Mutational analysis of a minibinder designed against an HTH marR-type domain-containing protein

The target was a bacterial HTH marR-type domain-containing protein.

Target sequence: MPSQALATFIRSTFRSVWALELLLLIAGEGARSWSQAELVAALRASELIVARAIEELAAAGLVLIEQDMRVRFGPVSDDLRDMTAMTGALYARSPDKIRRMIVSAGTDGLTAFSDAFRIRKD

Starting binder sequence: SLEELIEAFAKLLRRYVEQVENLIDFQLRRGRTEDARDFYEESTRDLRRQMRRASEVFEERFEEELEENS

Computed backbone of the complex, before any changes:
């Protein structure tokens, strides 16, 4: 099981599995500047998927958007750099578990809606 | 209010569906058709359960509003 801090980072940072996959790809070649077309090909994704993932990761302070919309790994803090490395190690060991963790962060609100109301009722 | 509960549920439902669609798309693009199907079936069962529970919440709130306006 990941630490609570790492689990919180994963659940709060990645709104999609695509954002996670893009981050780990560019972090693995941290000095490299990527075009969006290169990212689409490497991820086997679409232009829309990549653009949304880049926007999310930039907002999280994990990537830098350069001239000509090229992208490179650029965590704004050592903590974010460390969390990225730990996420990569965990994903390599348990990829399906991490994908489910990301999805569950986006779907748990529906479950909590019903449970919160029933608790008040009870 | 009932309207507020319905609106809150609708927002949560849109996010739920978005996340389910996103993972299915990822699995399909990786050629993982069986994983995508399994996740779809799981998600559909969960969604039906959540819809039933939400209906109960809406009915209870509606009944409360009837009492408040009587």

All structures and effects described here were computed by prediction, and none was measured.

The binder mutant Gln19Ser+Asn22Asp+Arg61Gln was expected to be a stronger binder than the starting design and became the current lead. Ser19 stayed against target Val103 but gave up glutamine's hydrogen bond to the target Arg15 backbone. Asp22 kept its contact with target Ser16 and added target Trp18, including a backbone hydrogen bond. Position 61 only grazed target Phe117 before and after. Closer seating near Trp18 may have helped, although no mutation was tested alone.

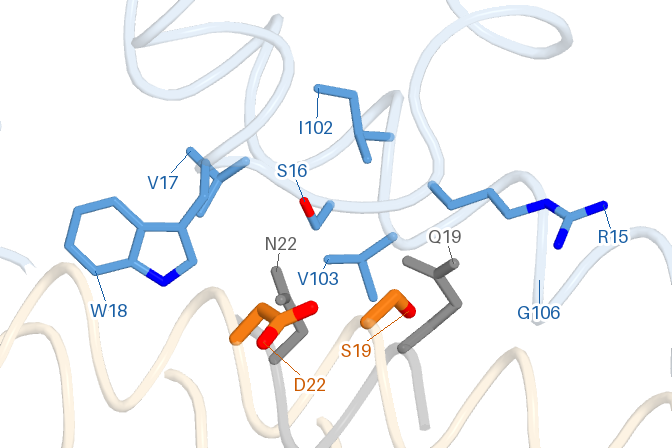
Gln19Ser and Asn22Asp near target Arg15, Ser16, Trp18 and Val103, with old side chains in gray, new ones in orange and target residues in blue. In every panel, a dashed line is a polar contact in that particular model; some don't hold up in repeat predictions, and the text doesn't count them.

Phe9Leu+Glu42Arg had a negative predicted effect. In the binder's first helix, Phe9 had touched target Leu110 and Phe113, whereas the smaller leucine reached only Phe113. In the second helix, Arg42 replaced a salt bridge to target Arg100 with two neighboring positive charges. Either poorer packing or repulsion could account for the result.

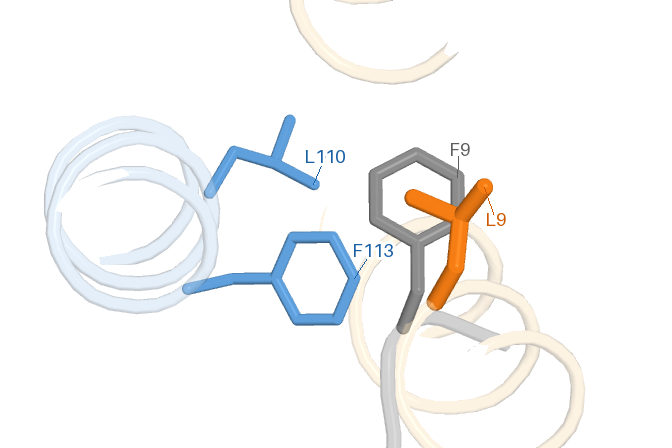
Phe9Leu beside target Leu110 and Phe113.

For Phe9Tyr+Asp46Glu+Gln61Asn the predicted effect was neutral, and the current lead was kept. Tyr9 preserved the contacts with target Leu110 and Phe113, suggesting that either aromatic ring fits there. The longer Glu46 reached target Thr107, and Asn61 remained marginal to the interface. Binder Val57 and Glu60 lost contact with target Phe113 and Phe117, respectively.

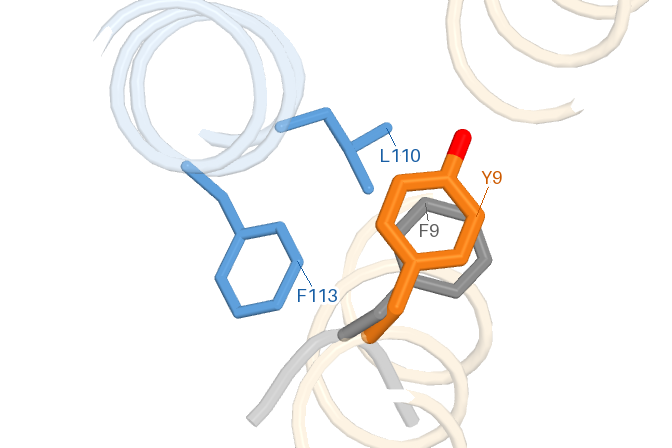
Phe9Tyr beside target Leu110 and Phe113.

Asp22Glu+Glu42Ile was expected to be a much weaker binder. Glu22 retained the aspartate's contacts and added a hydrogen bond to target Ser16 and a salt bridge to target Arg52. Uncharged Ile42, however, could not pair with target Arg100, and binder Ser19 left target Val103. The gains at position 22 apparently did not offset these losses, or the longer side chain was itself a burden.

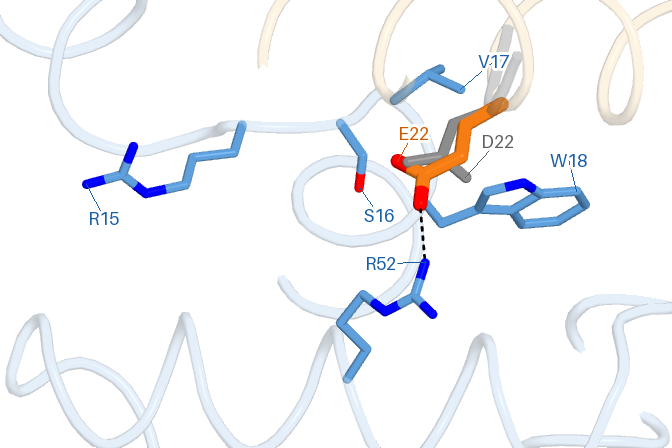
Asp22Glu among target Ser16, Trp18 and Arg52.

A strongly negative effect was predicted for Leu13Phe+Tyr16Phe+Ser19Asn, all in the first helix. Phe13 largely lost leucine's contact with target Leu110, and Phe16, lacking the hydroxyl, no longer reached target Val103. Asn19 formed a hydrogen bond to the Val103 backbone, but binder Asp22 lost its own to target Trp18. The helix may have sat less snugly as a whole.

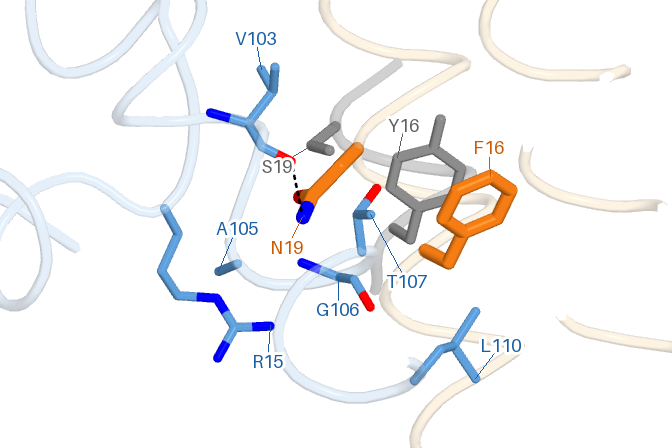
Tyr16Phe and Ser19Asn near target Val103, Gly106, Thr107 and Leu110.

Ser19Tyr+Arg30Phe+Gln61Leu was expected to be a far weaker binder. It could not be placed reliably on the target, so its contacts were unknown. In the current lead, Arg30 lay along target Arg44 and hydrogen-bonded to the target Leu43 backbone, which a phenylalanine side chain cannot do. Tyrosine might also have crowded target Val103 at position 19.

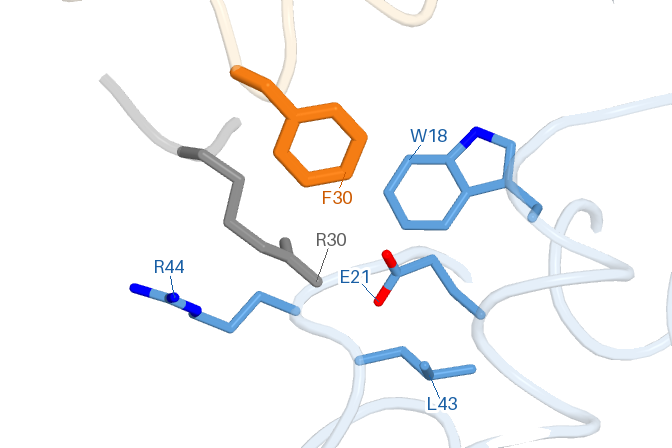
Arg30Phe, overlaid on the earlier design's pose, near target Glu21, Leu43 and Arg44.

The predicted effect of Leu12Ile+Ser19Leu was strongly negative. Ile12 added target Gly109 and Leu110 to the existing Phe113 contact, and Leu19 touched target Val103 as serine had. Yet binder Leu13 left Leu110, and binder Asp22 again lost its hydrogen bond to target Trp18. Those losses echoed the Asn19 mutant, hinting that bulk at position 19 displaced the helix.

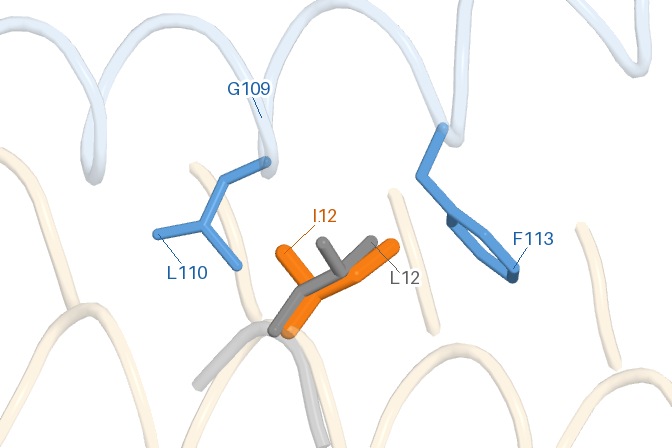
Leu12Ile against target Gly109, Leu110 and Phe113.

Asp22Phe+Arg53Leu was expected to be a much weaker binder, and no dependable bound arrangement emerged. The mutations put a large ring where aspartate had nestled against target Ser16 and Trp18, and removed the charge that had paired binder position 53 with target Asp115. Crowding and the missing salt bridge were both plausible causes.

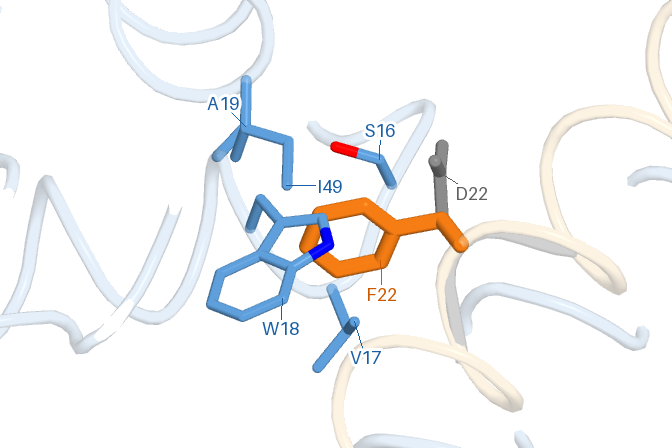
Asp22Phe, overlaid on the earlier design's pose, near target Ser16, Val17 and Trp18.

Ala8Glu+Phe39Leu had a positive predicted effect and became the current lead. Ala8 had scarcely reached target Phe113, whereas Glu8 rested against it, presumably through the nonpolar stem of its side chain. Leu39 gave up phenylalanine's contact with target Val103 and only brushed target Arg100. Binder Ser19 also left Val103, while binder Asp22 gained a hydrogen bond to target Ser16. Fuller coverage of Phe113 may have outweighed the losses.

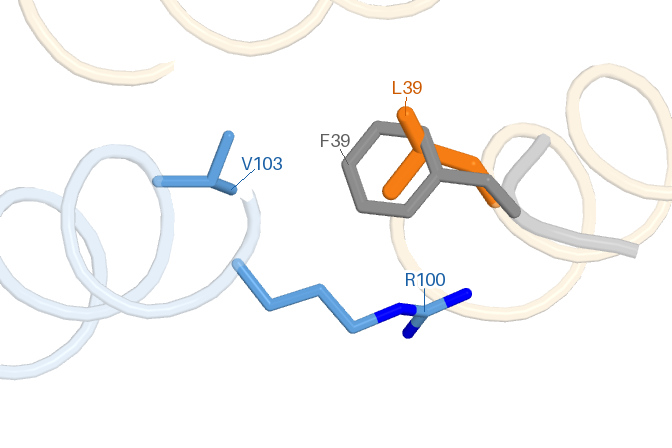
Phe39Leu near target Arg100 and Val103.

For Phe26His+Glu60Asp, the prediction was a much weaker binder. Phe26 had sat among target Val17, Trp18, Glu21 and Arg99. His26 formed a hydrogen bond to Glu21 but lost Arg99, suggesting that a smaller, more polar ring filled this site poorly. Asp60 still touched target Phe117, although binder Gln61 no longer did, and binder Asp22 lost its bond to target Ser16.

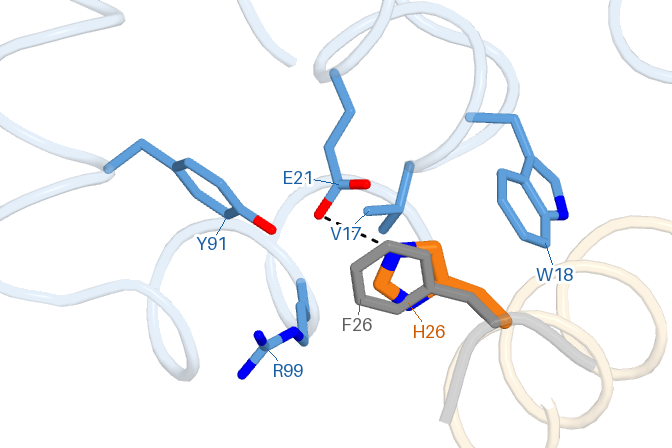
Phe26His among target Val17, Trp18, Glu21 and Arg99.

Asp22Asn+Arg32Val+Gln61Arg had a large negative predicted effect. Asn22 lacked the hydrogen bond to target Ser16, while Arg61 maintained contact with target Phe117. Val32, in the binder's loop, made no lasting contact, so relieving the like-charge pairing with target Arg99 did not rescue the mutant. Binder Phe9 and Leu13 both left target Leu110, which may have mattered more than the local changes.

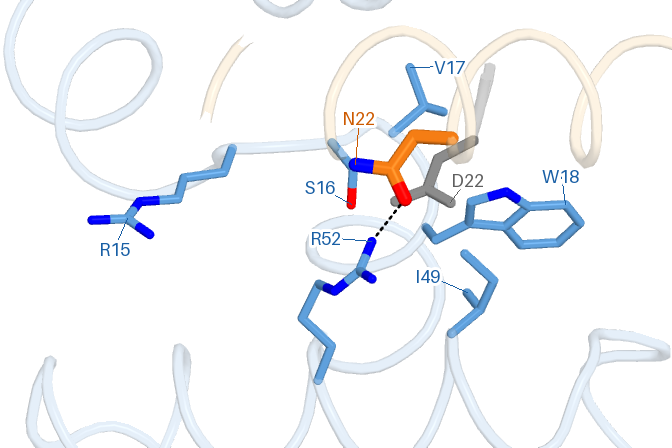
Asp22Asn near target Ser16, Trp18 and Arg52.

Arg15Tyr+Arg29Phe was expected to be a far weaker binder, and its position on the target was uncertain. Binder Arg15 had lain against the target's own Arg15 despite their shared charge. Binder Arg29 had touched target Trp18 and Ala45 and hydrogen-bonded to the Ala45 backbone. Rigid rings may have been poor substitutes for these long, flexible side chains.

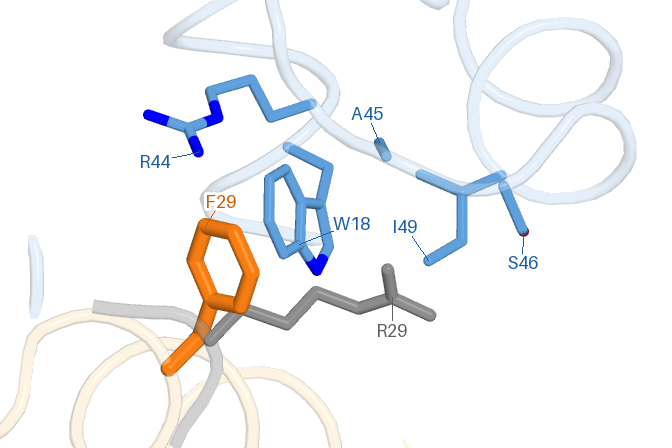
Arg29Phe, overlaid on the earlier design's pose, near target Trp18, Arg44 and Ala45.

With Arg30Tyr+Arg53Thr+Glu60Trp, the predicted effect was strongly negative. Tyr30 kept the hydrogen bond to the target Leu43 backbone and added contact with target Trp18, while Trp60 extended from target Phe117 to Lys121. Thr53 still touched target Ser114 but could not form the salt bridge to Asp115. That loss, shared with the Leu53 mutant, was a possible cause, alongside hydrogen bonds lost by binder Asp22 and Arg29.

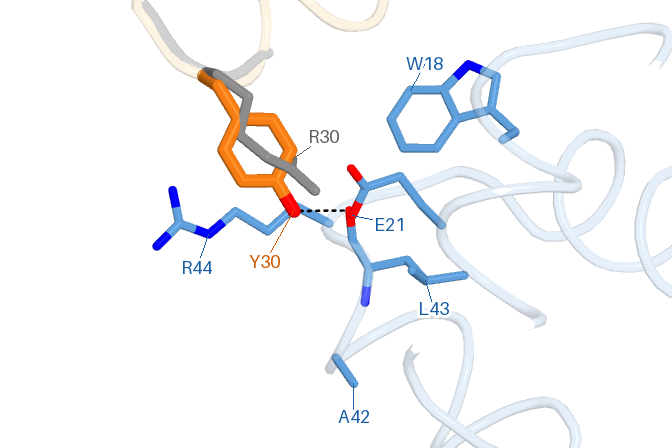
Arg30Tyr near target Trp18, Leu43 and Arg44.

Asp22Ser+Gln27Tyr was expected to be a stronger binder and became the current lead. Ser22 traded the aspartate's hydrogen bonds with target Ser16 and Trp18 for one to the target Val17 backbone, and lay against Ser16 and Val17. Tyr27, like the glutamine before it, only skimmed the surface near target Asp96. Binder Leu12 and Ser19 gained contact with target Gly109 and Ile102, respectively, suggesting that the small serine let the helix settle closer.

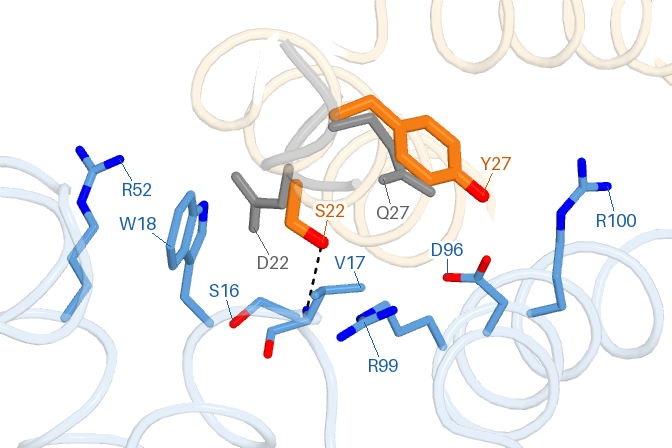
Asp22Ser and Gln27Tyr near target Ser16, Val17, Trp18, Asp96 and Arg100.

Ser22Asp+Arg32Met had a negative predicted effect. Asp22 shifted back from target Val17 to Trp18, and binder Ser19 lost contact with target Ile102 and Val103, consistent with serine fitting better at position 22. However, Met32 also removed a salt bridge that Arg32 made to target Asp96 in the current lead, so the two costs could not be separated.

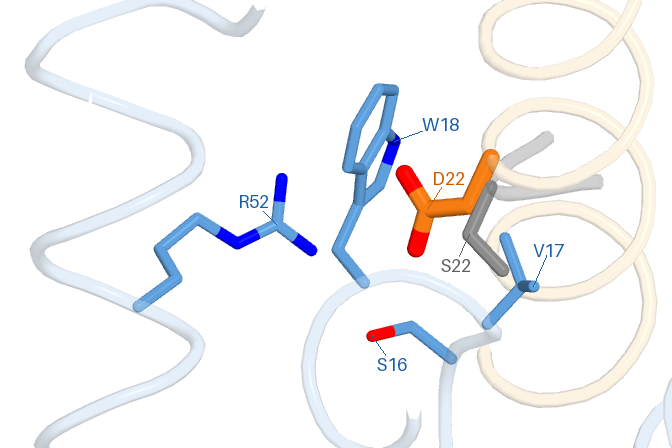
Ser22Asp near target Ser16, Val17 and Trp18.

Leu5Glu+Ser19Thr+Val57Thr was expected to be a weaker binder. Glu5 formed a salt bridge to target Arg120, and Thr57 a hydrogen bond to target Arg118, but both abandoned target Phe113, which leucine and valine had covered. Thr19 added a hydrogen bond to the target Arg15 backbone, while binder Ser22 lost its own to target Val17. The new polar contacts were probably poor compensation for the lost hydrophobic packing.

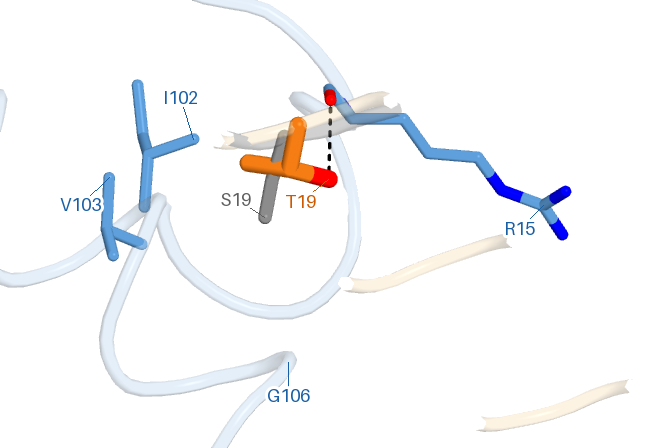
Ser19Thr near target Arg15, Ile102 and Val103.

The best design overall carried Ala8Glu+Gln19Ser+Asn22Ser+Gln27Tyr+Phe39Leu+Arg61Gln relative to the start. It was expected to be a much stronger binder than the starting design, and its interface was predicted with confidence.

Final binder sequence: SLEELIEEFAKLLRRYVESVESLIDFYLRRGRTEDARDLYEESTRDLRRQMRRASEVFEEQFEEELEENS

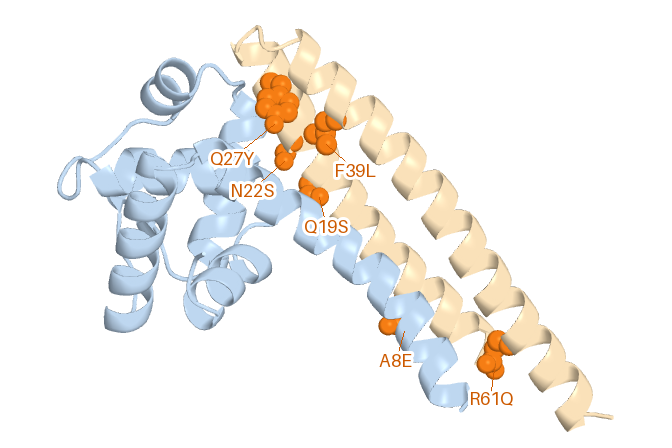
The final complex, with the target in pale blue, the binder in pale orange and side chains that differ from the start as orange spheres.

Every mutant combined several mutations, so preferences at single positions remained inferences. The predictions favored a largely nonpolar cover over target Leu110, Phe113 and Phe117, supplied by binder Leu5, Leu12, Tyr16, Val57, Phe58 and an aromatic ring at position 9, with Glu8 at the edge. They favored small serines at binder positions 19 and 22, facing target Ile102 and Val103 and target Ser16 and Val17, respectively, and phenylalanine at position 26 beside target Trp18. Around this core they favored complementary charges, with binder Glu42, Arg53 and Arg32 paired to target Arg100, Asp115 and Asp96, and retention of binder Arg15, Arg29 and Arg30 despite nearby positive charge. The changes to avoid, according to the predictions, were bulk at positions 19 and 22, removal of those salt bridges, aromatic replacements for those arginines, and polar contacts gained at the expense of packing on target Phe113.